Reading a minibinder's interface with a Nitrospirota HMA domain-containing protein

Target, an HMA domain-containing protein from a Nitrospirota bacterium: MALTVGLAVFQPAGASHAAMERVPVMLTGPGCDTHENELSKALLTLQGVNAAHFHRIPDHVLVDITVGMITPEELVQHLNTAATSWQCRAEIMQSCITAPPAPQTRKDAP

Starting binder, an 80-residue minibinder: PSFEEWKEKQIKEFLKKSDEFIKEYLKEKAKKEGLSEKEVEKKYKKAMAMMDWQAEEFEKKPNPKLKLPPNKEVIKKILA

The site on the target combined strand residues (R22, P24, M26, H60, L62 and E91) with two loop stretches, R56 to D59 and M93 to P100. The binder's second helix lay against the first stretch and the neighbouring strands, and also reached target S95 to I97. Its first helix, third helix and the loop before the third met the longer stretch. All structures and binding effects below came from computation, so they are plausible guesses rather than measurements.

Every mutation was in the binder, and each step was compared with the working design, the best one up to that point.

1. The takeaway for W53F was that predicted binding improved greatly. Binder W53, in the second helix, had rested against target R22, P24, I57 and L62, and phenylalanine touched the same residues. The contacts alone therefore did not explain the gain, though the smaller, wholly nonpolar ring may have fitted this largely hydrophobic patch more comfortably. W53F went into the working design.

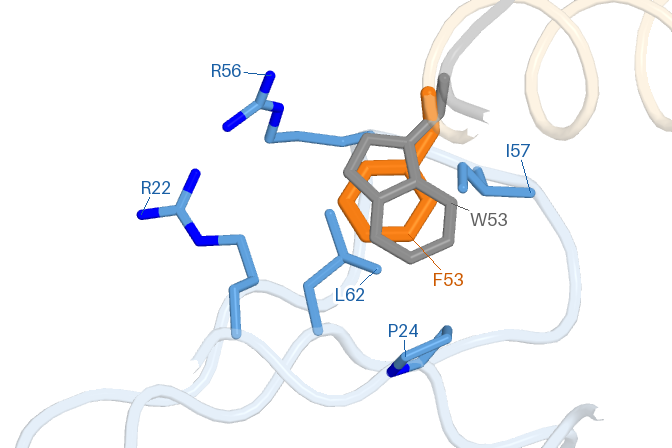
W53F beside target R22, P24, I57 and L62, with the old side chain in gray, the new one in orange and target residues in blue. Here and below, any dashes link polar atoms that lie close in one sampled model; the discussion ignores those that don't recur across predictions.

2. With F53M + E56A, the modelled association deteriorated sharply, and the binder had no reliable placement. The pair removed both the ring on the target's P24/I57/L62 patch and the salt bridge from binder E56 to target R56. This step could not apportion the damage, and both mutations were dropped.

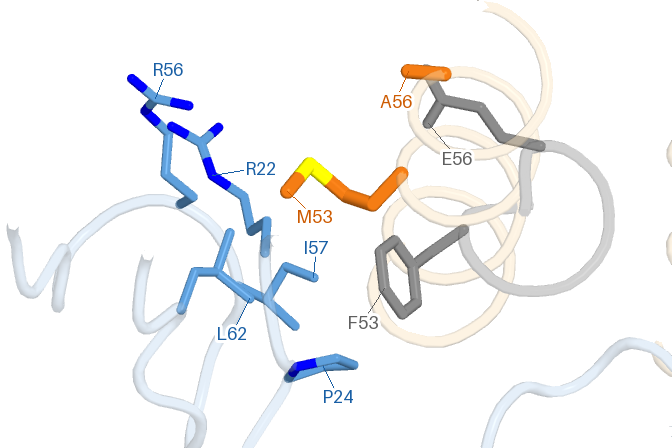
F53M + E56A with target R22, P24, R56, I57 and L62.

3. Here V74N raised predicted binding. In the third helix, valine had leaned on target Q94 and C96, whereas asparagine hydrogen-bonded to the backbone of target S95. Binder Q54 also traded its hydrogen bond with S95 for one with the Q94 backbone, and binder I75 reached C96 while binder L68 left I97. An accessible stretch of target backbone plausibly suited a small amide better than a hydrocarbon. V74N was carried forward.

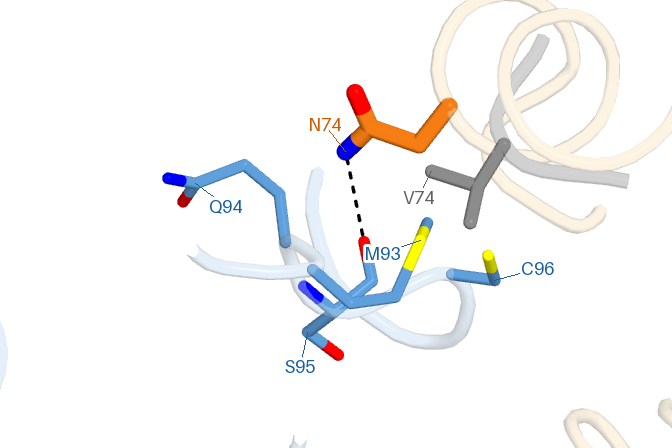
V74N next to target M93, Q94, S95 and C96.

4. The complex bearing M51F + E56D was predicted to be far looser than with the working design, and its geometry was uncertain. Binder M51 had touched target C96, where a rigid ring might have been too bulky. Aspartate kept the charge at 56 but had less reach toward target R56. Either could have been responsible, and neither was kept.

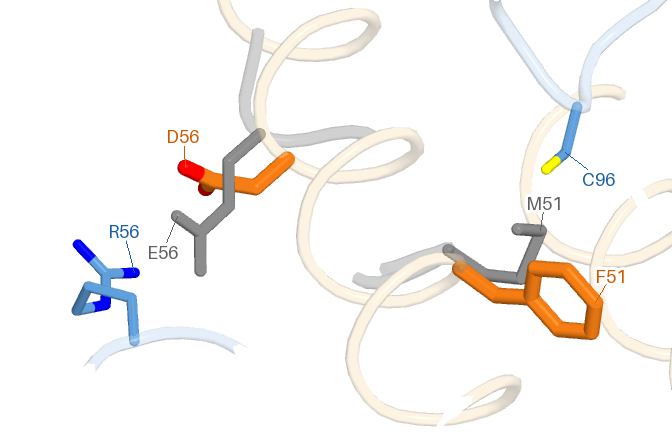
M51F + E56D with target R56 and C96.

5. On this prediction, Q54E left binding about the same. Glutamine, in the second helix, had hydrogen-bonded to the backbone of target Q94 and C96 and touched S95 to I97. Glutamate, which lacks the amide's hydrogen-bond donor, retained only the I97 contact. Meanwhile binder L66 reached target P100 and binder L68 regained I97, so either these compensated or the hydrogen bonds mattered little. Q54 stayed.

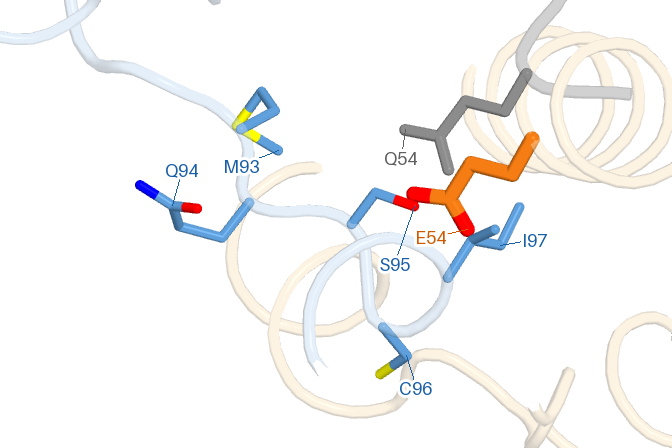
Q54E alongside target M93 to I97.

6. For F53T, the upshot was a steep drop in expected binding, with no dependable arrangement of the complex. Threonine is short, polar and a poor helix former, and probably could not cover target R22, P24, I57 and L62 as the ring had. F53 remained.

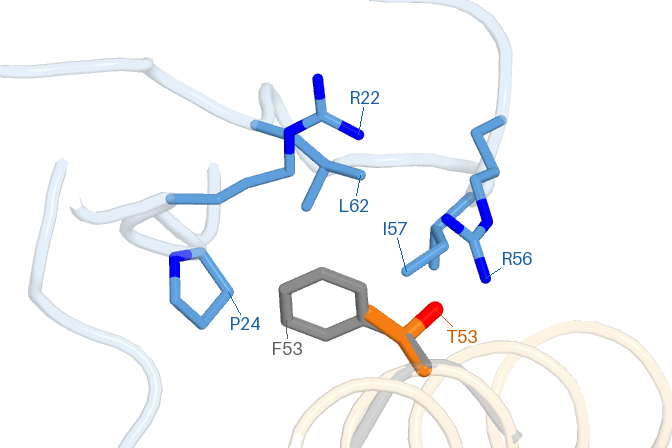
F53T laid onto the earlier design's pose, near target R22, P24, I57 and L62.

7. With K46N + F58Y, the association seemed much weaker in the prediction. Binder K46 had lain along target P58, D59 and H60, forming a salt bridge with D59. Asparagine kept P58 but offered D59 only a neutral hydrogen bond. Binder residue 58 touched target I97 with either ring, while binder A49 lost target I57. The missing charge pair was a reasonable suspect, but the tyrosine's effect was not separated out. Both mutations were discarded.

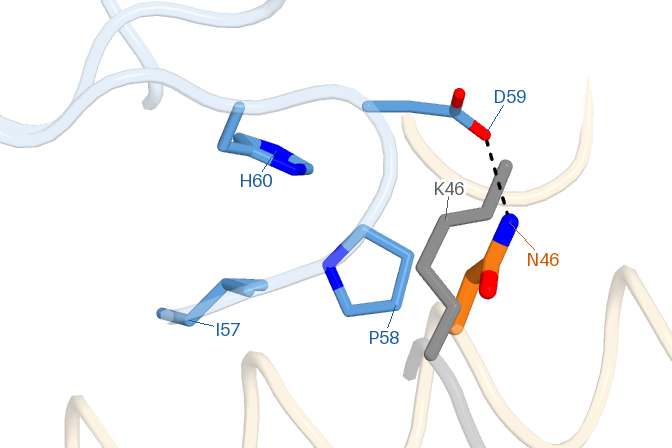
K46N facing target I57, P58, D59 and H60.

8. Here K46R lowered computed binding substantially. Arginine preserved the salt bridge to target D59 and the contact with P58, losing only H60, and binder P69 gained a backbone hydrogen bond to target T98. Those changes hardly explained so large a loss. Positive charge was apparently not enough, and lysine's slimmer shape may have mattered too. K46 was retained.

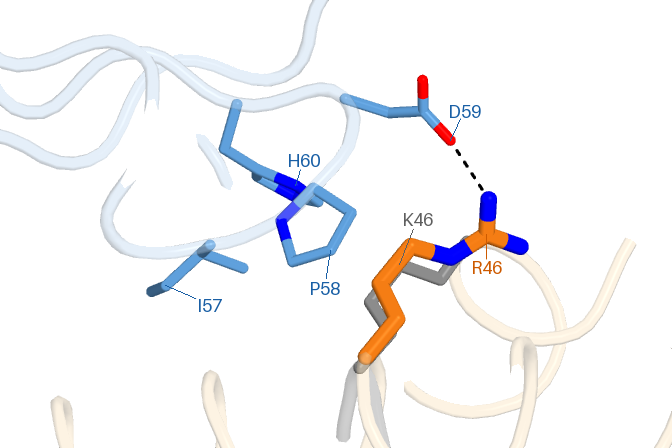
K46R with target I57 to H60.

9. The complex with M50A was modelled as much looser, and the binder could not be placed with confidence. From the second helix, methionine had spanned target P24, I57, H60 and M93, linking the strands to both loop stretches. A methyl group would presumably have left a hollow in the middle of the interface. M50 stayed.

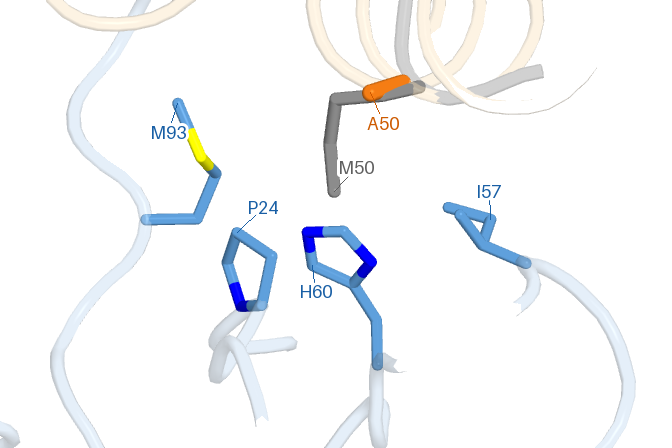
M50A superimposed on the earlier design's pose, among target P24, I57, H60 and M93.

10. By this prediction, I78E made binding weaker. Isoleucine, in the third helix, had sat against target M93. Glutamate still touched it and added a hydrogen bond to target H60, but that probably did not repay the cost of stripping water from a charge beside a nonpolar side chain. The mutation was not adopted.

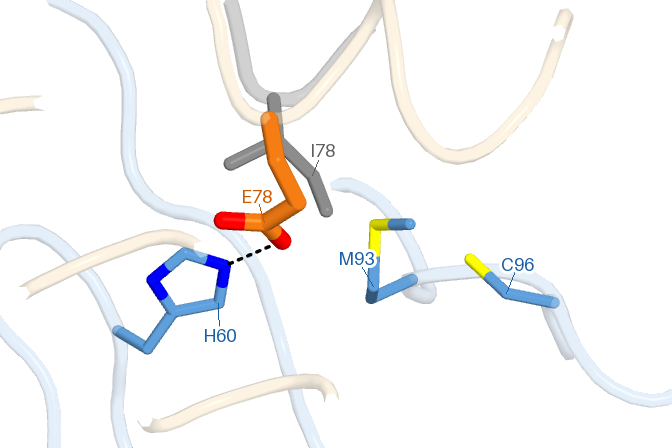
I78E near target H60, M93 and C96.

11. The takeaway for L66Y was that predicted binding held steady. This binder loop residue exchanged target I97 and T98 for P100, while binder L68 took up I97 and binder P69 made a backbone hydrogen bond with T98. The loop seemed able to rearrange and offset what it lost. With no clear gain, L66 was kept.

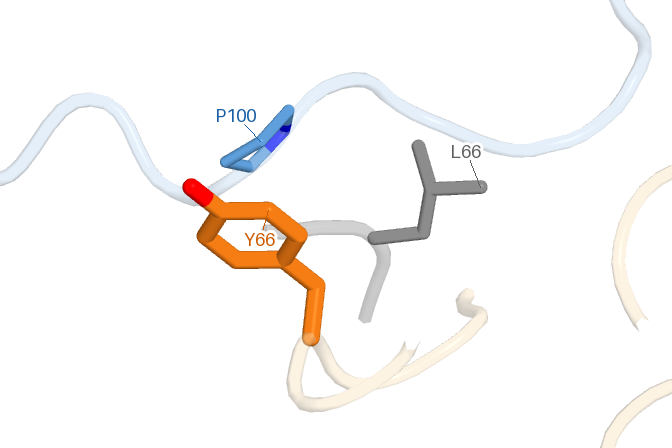
L66Y beside target P100, with the old binder laid onto the new pose.

12. With F53M alone, the computed association fell off badly and no trustworthy docking emerged. Methionine is hydrophobic, but its flexible chain lacks the flat face that had met target R22, P24, I57 and L62. This mutation was thus sufficient for a loss like that in step 2, even with binder E56 intact. It was set aside.

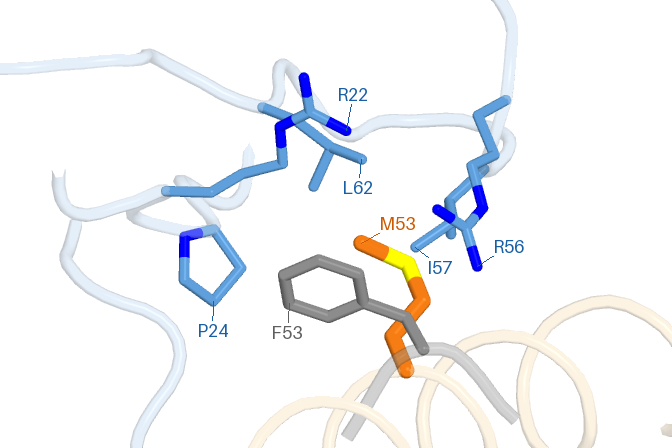
F53M overlaid on the earlier design's pose, with target R22, P24, I57 and L62.

13. Here F53L cut predicted binding heavily. Leucine still reached target P24, I57 and L62 but not R22, and binder K46 lost target P58 and its salt bridge with D59. An aromatic ring can lie flat against arginine, and it may also have helped seat the whole helix. The working design kept phenylalanine.

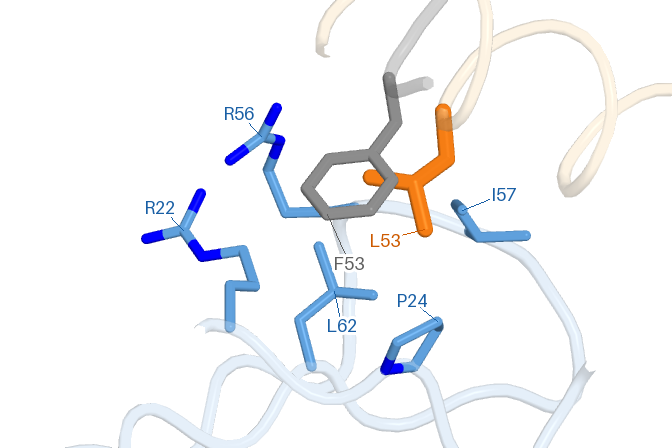
F53L against target R22, P24, I57 and L62.

14. The complex bearing F53W + L66H was expected to be far looser than with the working design. Tryptophan touched the same target residues as phenylalanine, while histidine left target I97 and T98 for P100. Binder M50 lost target P24, and binder Q54 lost its bond to the Q94 backbone. Step 1 made the return to tryptophan the likelier cause, although histidine was never tested alone. Neither was carried forward.

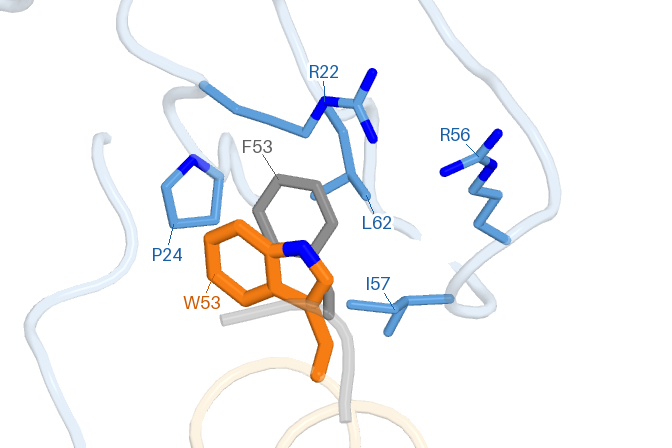
F53W with target R22, P24, I57 and L62.

15. On this prediction, I78F made binding much weaker and left the binder's position unresolved. Isoleucine had contacted target M93, and a wider, rigid ring may have crowded that spot. Together with I78E, this suggested that both size and nonpolar character counted. I78 stayed.

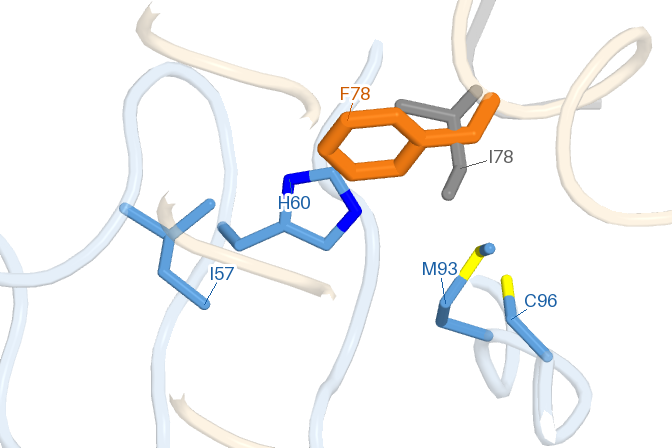
I78F near target I57, H60, M93 and C96.

16. For A49W, the result was a major decline in predicted binding, with no credible model of the complex. Alanine had tucked against target I57 from the second helix. If the helix needed to approach that closely, an indole would have had little room. The mutation was rejected.

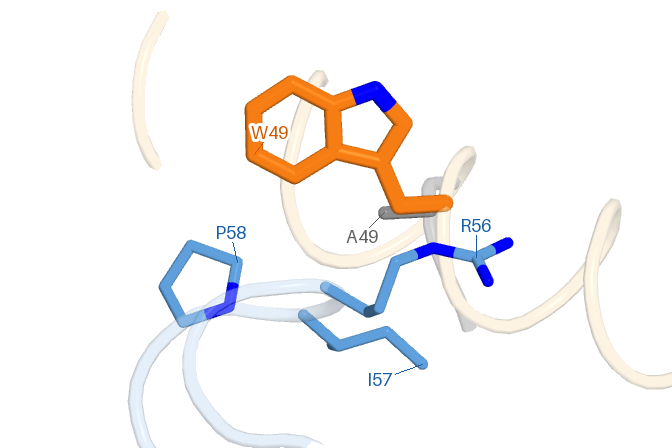
A49W next to target R56, I57 and P58.

17. With E56V, the modelled association deteriorated severely, and the binder's placement became doubtful. Valine could not replace the salt bridge to target R56, and its branched shape is also less comfortable in a helix. This single mutation supported a role for glutamate, without separating the charge effect from the helix effect. Binder E56 remained.

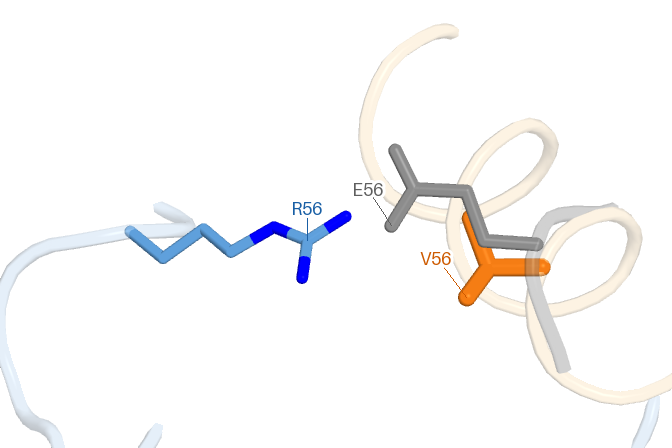
E56V placed on the earlier design's pose, opposite target R56.

18. Here A49M lowered expected binding by a wide margin. Methionine touched target P58 instead of I57. Binder K46 lost P58, binder Q54 and N74 lost their hydrogen bonds to the backbone of target Q94 and S95, and binder K60 came near the like-charged target R22. As with tryptophan, extra bulk seemed to disturb how the binder sat. A49 was kept.

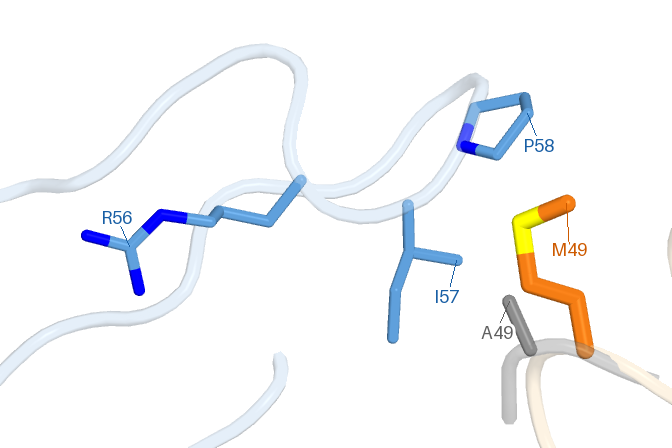
A49M with target R56, I57 and P58.

19. The complex with P62S + P69E was predicted to be tighter than with the working design. Neither binder loop proline had held a steady target contact, and S62 made none either. E69, however, formed a backbone-to-backbone hydrogen bond with target C96, plausibly because it has the backbone NH that proline lacks. Binder K61 gained target I97 and binder Q54 bonded to S95 again instead of Q94, while binder F14 left I97, binder M51 left C96, and binder K60 approached target R22. Neither mutation could be credited alone, and both were kept.

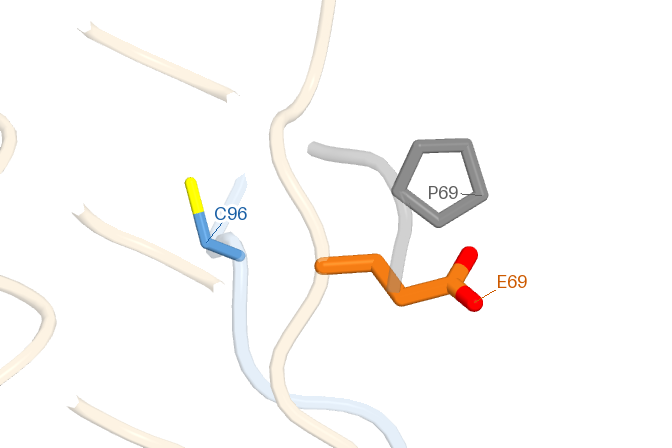
P69E beside target C96, with the old binder superimposed on the new pose.

The best design overall carried W53F + P62S + P69E + V74N. Its predicted binding was far better than the starting binder's, and its interface was modelled with confidence.

Final binder: PSFEEWKEKQIKEFLKKSDEFIKEYLKEKAKKEGLSEKEVEKKYKKAMAMMDFQAEEFEKKSNPKLKLEPNKENIKKILA

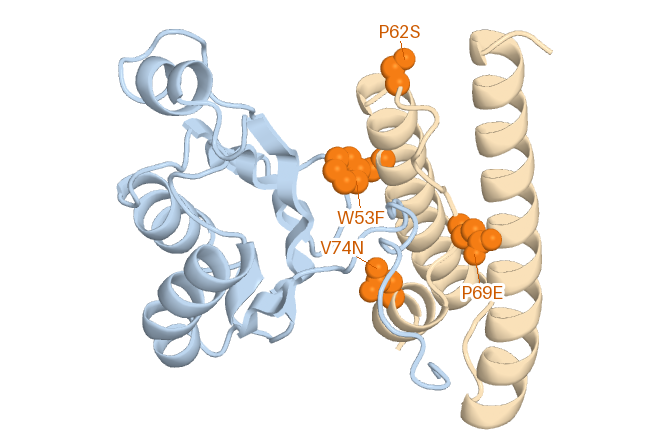
The whole final complex, with the target in pale blue, the binder in pale orange and side chains that differ from the start as orange spheres.

For this target, the predictions favored a closely fitted second helix. That meant phenylalanine at binder 53 against target R22, P24, I57 and L62, a long nonpolar methionine at 50 reaching across to target M93, and a small alanine at 49 beside target I57. On either side, they favored binder K46 paired with target D59 and binder E56, which had paired with target R56, although that bridge was not among the final model's contacts.

Along the target's M93 to P100 stretch, the predictions favored isoleucine at binder 78, asparagine at 74 for hydrogen bonding to the backbone, and a loop with serine at 62 and glutamate at 69 in place of prolines. Glutamate at binder 54 and tyrosine at 66 were tolerated. The changes to avoid were bulk at 49, truncation at 50, a larger ring or a nonaromatic residue at 53, valine at 56, a charge or a ring at 78, and even the seemingly conservative arginine at 46.